The starting design is a 63-residue helical minibinder that lays two helices against a strand and neighbouring loops of its target, a 7-methyl-GTP pyrophosphatase from Pseudomonadaceae.

Target: MPLILLASSSPYRRQLLERLHLPFAHQSPDIDETPLPGESPRALVERLARAKAAALADQPAPTLIIGSDQATAIDGEILGKPLTHERAHQQLARASGQTLVFHTGLALLDSRTGECRSEVVDFQVRFRPLDAATIDRYLLAEQPYDCAGSFKAEGLGIALFDAMQGEDPTSLIGLPLIRLAALLREAGLQVP

Starting design: SEEERFLQIGLGKIIAAQLEKAIKKGDEDAIAEALENFANTSKMFSPEVKAKFIKKLEEILAQ

The predicted pose of the binder on its target:
Amino acid sequence: MPLILLASSSPYRRQLLERLHLPFAHQSPDIDETPLPGESPRALVERLARAKAAALADQPAPTLIIGSDQATAIDGEILGKPLTHERAHQQLARASGQTLVFHTGLALLDSRTGECRSEVVDFQVRFRPLDAATIDRYLLAEQPYDCAGSFKAEGLGIALFDAMQGEDPTSLIGLPLIRLAALLREAGLQVP
Amino acid sequence: SEEERFLQIGLGKIIAAQLEKAIKKGDEDAIAEALENFANTSKMFSPEVKAKFIKKLEEILAQ
Repeated sequence: MPLILLASSSPYRRQLLERLHLPFAHQSPDIDETPLPGESPRALVERLARAKAAALADQPAPTLIIGSDQATAIDGEILGKPLTHERAHQQLARASGQTLVFHTGLALLDSRTGECRSEVVDFQVRFRPLDAATIDRYLLAEQPYDCAGSFKAEGLGIALFDAMQGEDPTSLIGLPLIRLAALLREAGLQVP
Repeated sequence: SEEERFLQIGLGKIIAAQLEKAIKKGDEDAIAEALENFANTSKMFSPEVKAKFIKKLEEILAQ
């Protein structure tokens, strides 16, 4: 039975993977995450998910390596992590009243064969109209400055939405567990 | 179970290899990451397997 390695330093992705009740290790992949010229958000996240898994392919035993990456865009511009209150405020002000599509790339690489299967899972978030005072109260309460888009859907950020639409809400958090469980089963694991 | 023990030993070996590579490079950030990886992953280990790999990682660090 192969080992499982999560190619991520994200505590959010690690916590999500724990929900599958499979033992795994984790390790930060060290790759260049710069978008290629003209690269769409969907192409970016699939390429990076595959690259993250591939970066850790050299393992001492048969291992399934999980890579993931996520991006969203407003008016064709990919949103980065805001890192500051002012930039987070600007991101939420731009998202106000808009529907954002979050693209999450998922890759599963088999270290024995080098075969890598990848997918992109889309998830839509519709923001209600947000005024400046609402944005300030939210940001002071949750301080989501390490999150692209300046919110945490699994926390208080849910109160900023009119709707969410997609097949897998865990993809919005950062790791599409429905598709990951299916890929793991196709690779011969029992999940559950 | 014996299957759980084998999986835990396998995961411990992955982390030990990670630490050995980090030490060979002299990369202090990578060393810290390998130790954090062990702390998180070993929460699922039996006490026996955890103690075994604590000792192994200490030996690697003492090189």

All structures and binding effects here are computed, not measured. On the binder's first helix, Leu7, Leu11 and Ile14 cover a largely nonpolar target patch of Met1, Leu3, Pro23, Phe24, Ala25 and Pro60. On its second, Glu33 and Asn37 hydrogen-bond to the target backbone at Ser28 and His26. This design is the current lead as we begin.

The first variant, L7I+L11P, replaces Leu7, which touches target Met1 and Pro23, and Leu11, which rests on Leu3 and Pro23 through Ala25. It is predicted to bind far less strongly than the current lead. No reliable pose emerges. Proline probably disrupts the first helix, though the two edits cannot be separated.

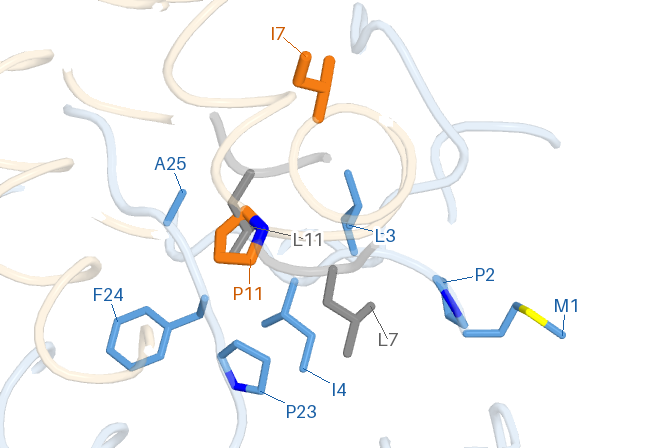
L7I+L11P near target Met1, Leu3 and Pro23 through Ala25, with old side chains gray, new ones orange and target residues blue. Each close-up shows one of several predicted models, with close polar atoms joined by dashes; some don't hold up in repeat predictions, and the text doesn't count them.

N37P replaces the asparagine that lies against target His26 and bonds to its backbone. The computed verdict is sharply reduced binding, with no convincing placement. Proline cannot supply that hydrogen bond and likely distorts the second helix too.

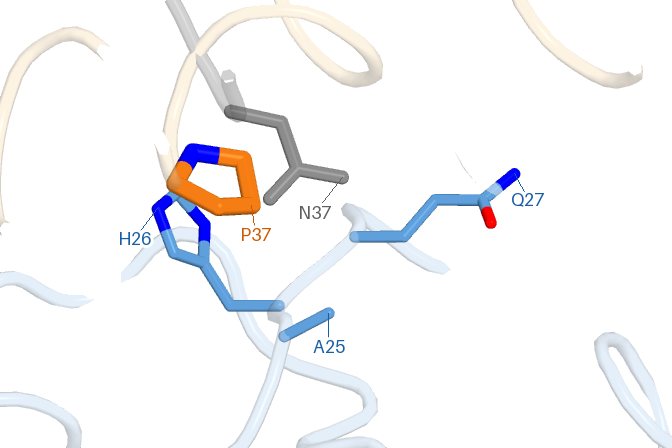
N37P, laid onto the earlier design's pose, beside target Ala25, His26 and Gln27.

A17Q+N37D changes the same His26 partner along with Ala17, which has no steady target contact. Carrying both, the binder is expected to bind far worse than the current lead, and its pose is uncertain. Aspartate lacks the amide donor that the target backbone may need, although A17Q could contribute.

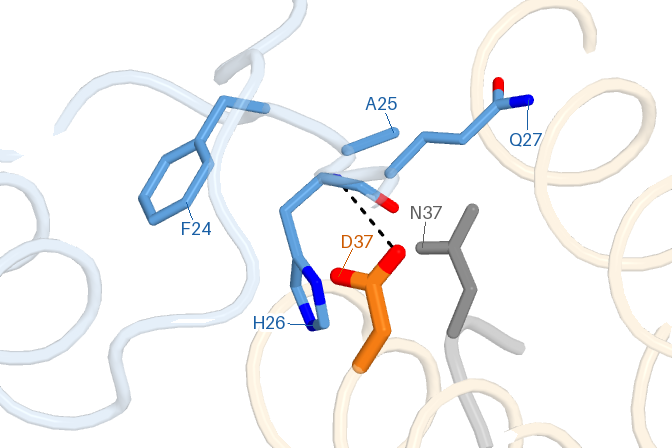
N37D beside target Phe24 through Gln27.

G10D adds a side chain where the binder's glycine just grazes target Leu3. With it in place, the modelled binder falls far below the current lead and finds no settled pose. I suspect there is little room here, particularly for a charge beside a leucine.

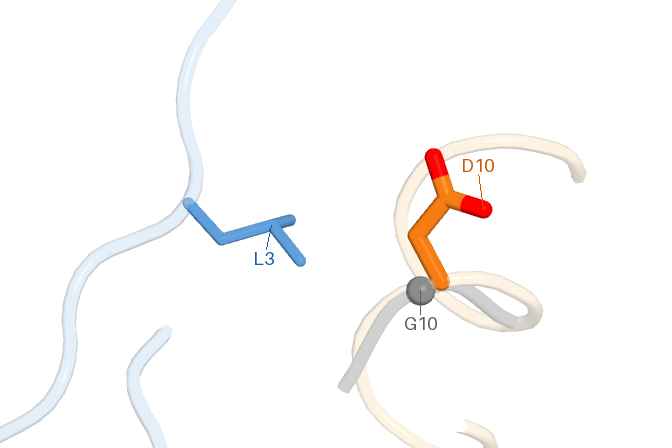
G10D beside target Leu3.

I14N puts an amide where isoleucine contacts target Leu3 and Pro60. This variant is predicted to bind less strongly than the current lead. Asn14 keeps Pro60 and hydrogen-bonds to target Gln59, Thr63 and the Ala61 backbone, but leaves Leu3, while binder Leu11 loses Pro23 and Phe24. The new bonds apparently do not repay the lost nonpolar packing.

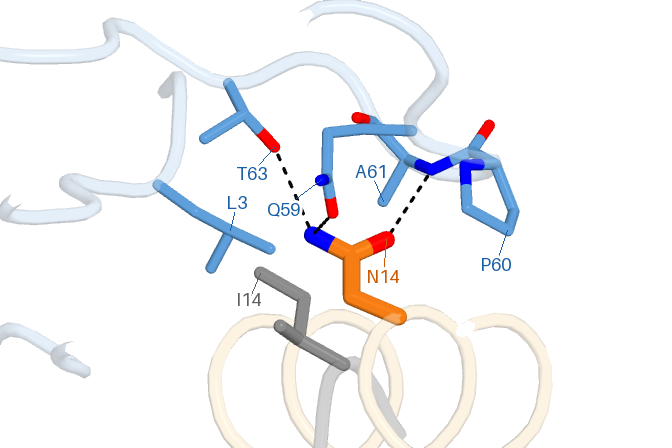
I14N among target Leu3, Gln59, Pro60, Ala61 and Thr63.

Q18L+N40Y alters binder Gln18, which leans on target Gln27, and Asn40, which touches target Arg14 and bonds to His26. The computed verdict is essentially unchanged binding, and neither edit is kept. Leu18 still meets Gln27, while Tyr40 lies against Phe24 and His26 and bonds to target Glu18. Either both sites are tolerant or the effects cancel.

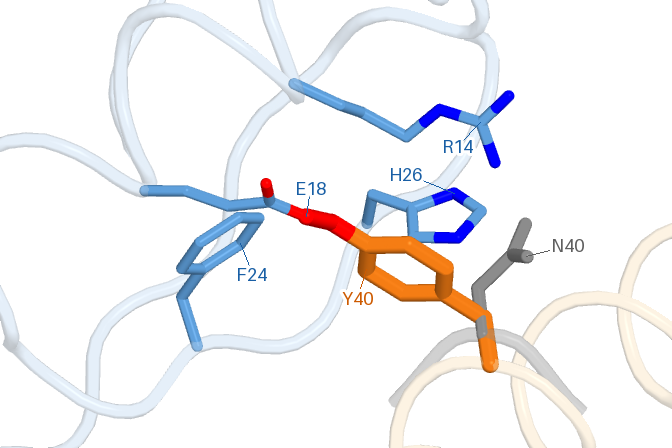
N40Y among target Arg14, Glu18, Phe24 and His26.

I14L moves a branch in the side chain that covers target Leu3 and Pro60. Carrying it, the binder is predicted to bind better, and it becomes the current lead. Leu14 keeps only Leu3, but its neighbour Ile15 now reaches target Ala25. Perhaps leucine lets the helix seat more comfortably.

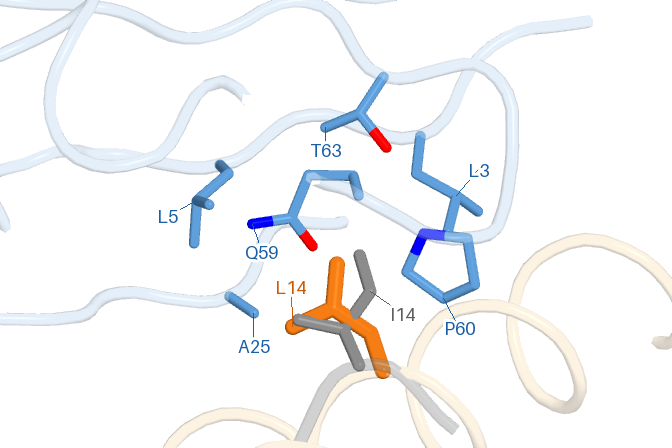
I14L among target Leu3, Ala25, Gln59 and Pro60.

E33Y replaces the glutamate that sits against target Gln27 and bonds to both the backbone and side chain of Ser28. With tyrosine in place, the binder is expected to underperform the current lead by a wide margin. Tyr33 bonds to target His26 and the backbones of Ser8 and Gln27, yet abandons Ser28. The carboxylate's hold there may matter more than these replacements.

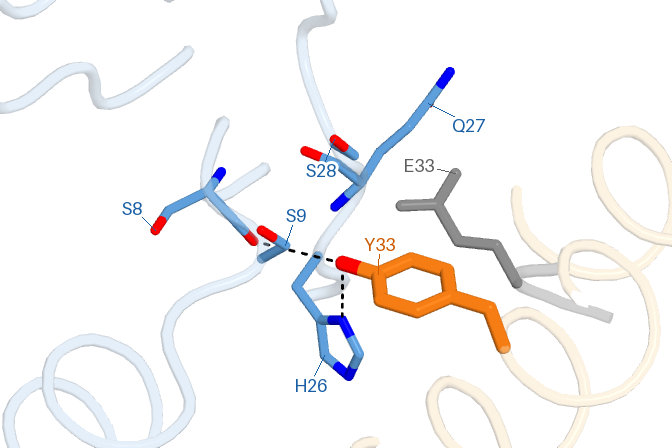
E33Y among target Ser8, Ser9 and His26 through Ser28.

G10W+T41D changes the glycine skimming target Leu3 and the threonine bonded to the Phe24 backbone. In the prediction, this variant binds far less strongly than the current lead and has no dependable pose. Crowding by tryptophan or burial of aspartate could each explain that.

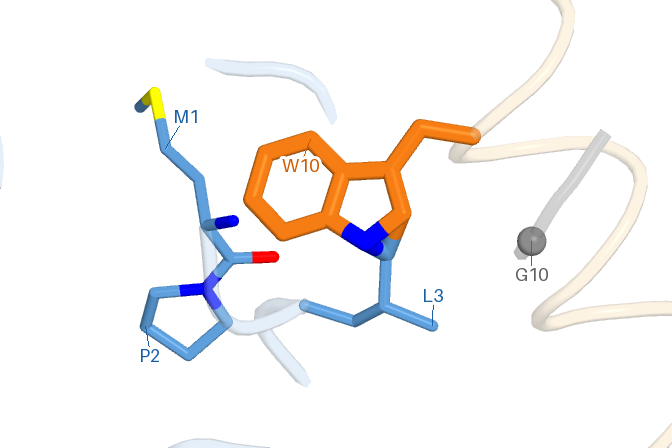
G10W beside target Met1, Pro2 and Leu3.

L14S substitutes serine for the leucine resting on target Leu3. The computed verdict is greatly reduced binding, without a credible placement. As with asparagine, a polar side chain seems a poor cover for this patch.

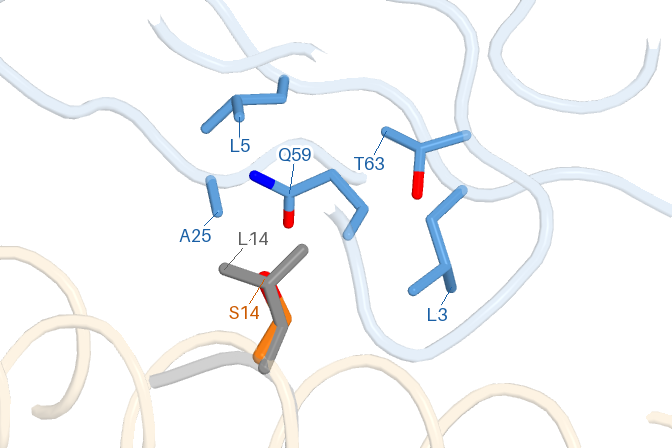
L14S among target Leu3, Ala25, Gln59 and Thr63.

L11V shortens the residue lying across target Leu3, Pro23 and Phe24. Carrying it, the binder is predicted to bind like the current lead, which stays. Val11 trades Leu3 for Ala25, and binder Leu14 picks up Pro60, plausibly an even exchange of nonpolar contacts.

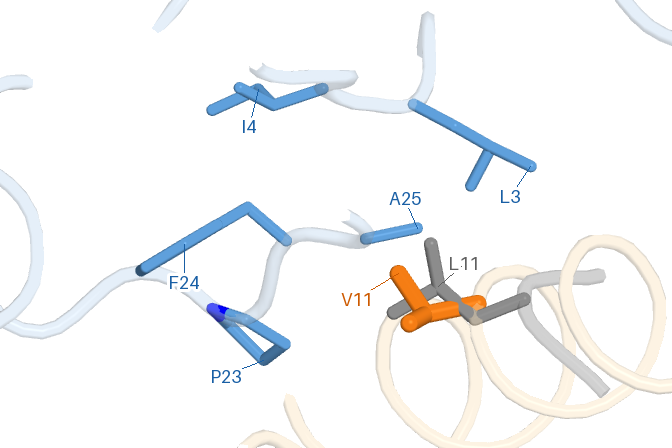
L11V beside target Leu3 and Pro23 through Ala25.

L11Y+I54T changes that same leucine and Ile54, a third-helix residue with no steady target contact. With both in place, the modelled binder outbinds the current lead and takes its place. Tyr11 retains the leucine's contacts, adds Ala25, and hydrogen-bonds to the target backbone at Ile4 and Pro23. Thr54 stays off the interface, so tyrosine is the likelier cause, though neither edit is tested alone.

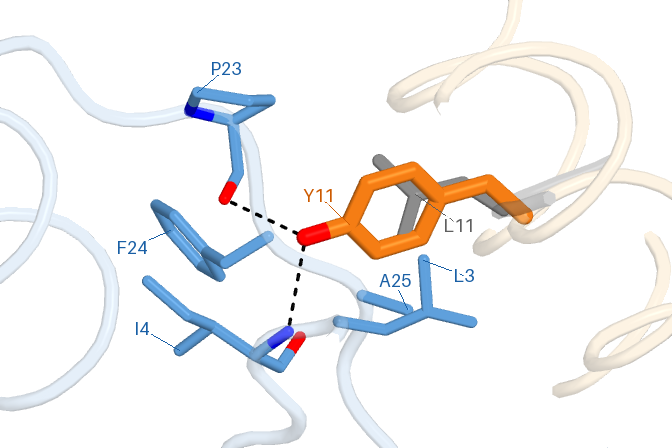
L11Y beside target Leu3, Ile4 and Pro23 through Ala25.

A17V enlarges an alanine that now brushes target Pro60. The variant is expected to bind about as strongly as the current lead and is not kept. Valine's contact is just as glancing, which probably explains the indifference.

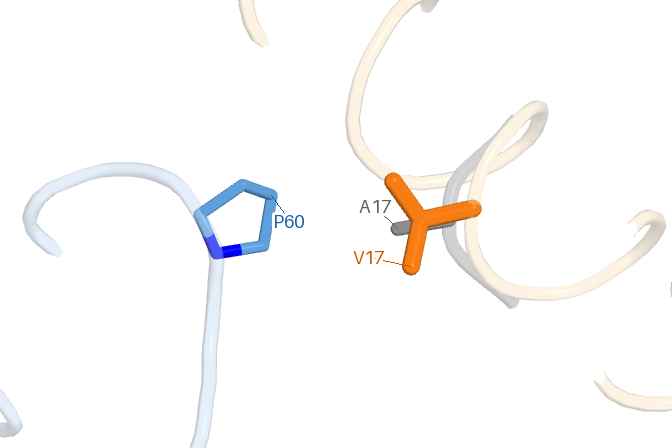
A17V beside target Pro60.

Y11Q exchanges the tyrosine spanning target Leu3 and Pro23 through Ala25, with its bonds to the backbone, for glutamine. The computed verdict is severely reduced binding, and the pose becomes unreliable. Glutamine can hydrogen-bond too, so the position seems to need a hydrophobic body first.

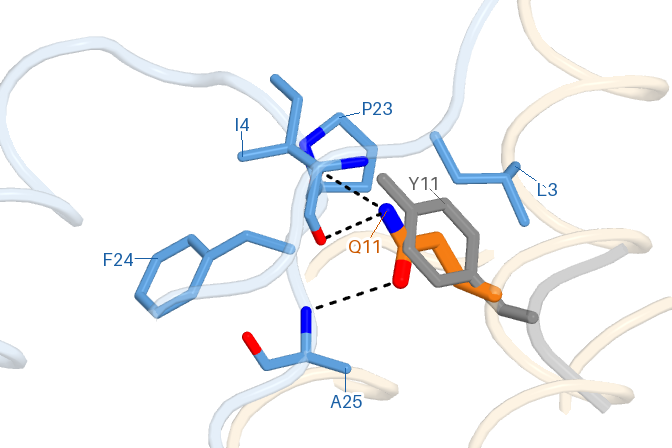
Y11Q beside target Leu3, Ile4 and Pro23 through Ala25.

T41L puts leucine in place of the threonine bonded to the target's Phe24 backbone. Carrying it, the binder is predicted to bind far better, making it the current lead. Leu41 covers target Pro23, Phe24 and Ala25, while binder Leu7 gains Leu3, Lys13 gains Pro60, and Gln18 bonds to the His26 backbone. Broader packing apparently outweighs losing both the threonine's bond and a salt bridge from binder Glu36 to target Arg14.

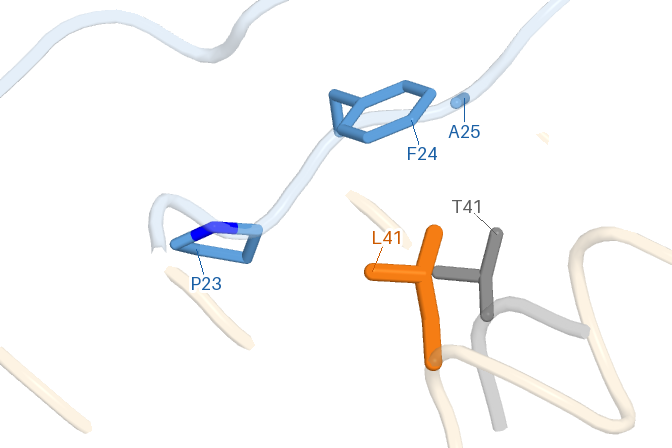
T41L beside target Pro23, Phe24 and Ala25.

E3A+L14I changes binder Glu3, which has no steady target contact, and Leu14, now against target Leu3 and Gln59. With these in place, the modelled binder roughly matches the current lead, which is retained. Ile14 touches target Leu3, Pro60 and Thr63. The contacts do not explain why leucine's earlier advantage is absent; the altered surroundings or E3A may be responsible.

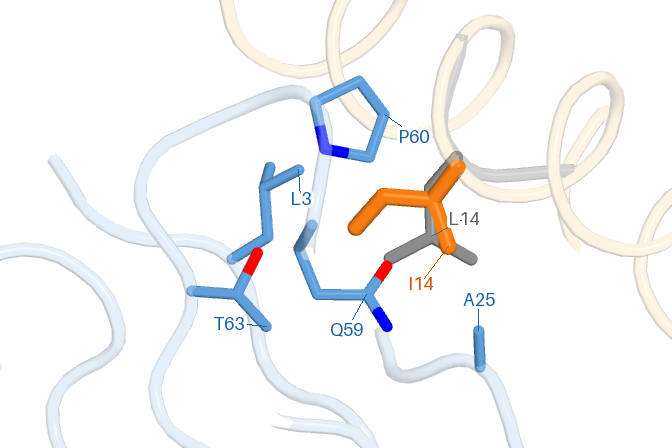
L14I among target Leu3, Gln59, Pro60 and Thr63.

The best design overall carries L11Y+I14L+T41L+I54T. It has a confidently modelled interface and is predicted to bind far better than the start.

Final design: SEEERFLQIGYGKLIAAQLEKAIKKGDEDAIAEALENFANLSKMFSPEVKAKFTKKLEEILAQ

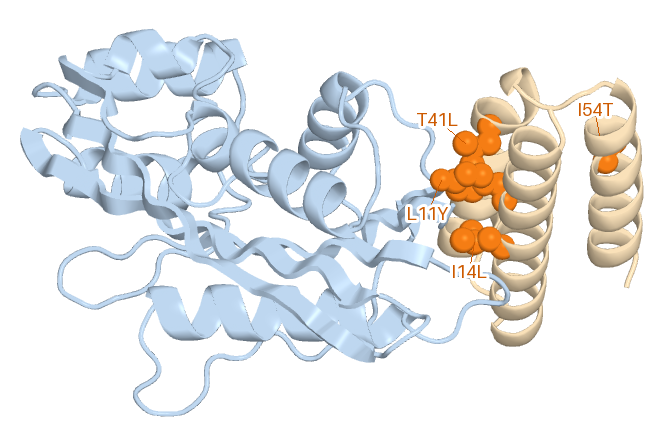
The final complex, with the target pale blue, the binder pale orange and the side chains changed from the start as orange spheres.

The predictions favor a binder that covers target Leu3 and Pro23 through Ala25 with hydrophobic side chains from both helices. Leucine at binder position 41 gives the clearest gain. Position 11 accepts leucine or valine but appears best served by tyrosine, which adds backbone hydrogen bonds to its packing. Position 14 wants leucine or isoleucine, with leucine ahead in the one direct comparison. Beside this core, the predictions favor keeping Glu33 and Asn37 to hold the target backbone at Ser28 and His26. Position 17 takes alanine or valine, and positions 18 and 40 may have some latitude.

They argue against proline in the contacting helices, tyrosine at 33, and wholly polar side chains at 11 or 14. Gly10 is best left alone, and aspartate at 41 is suspect, though seen only alongside another edit. On this surface, extra hydrogen bonds seem to help when the nonpolar packing is preserved with them.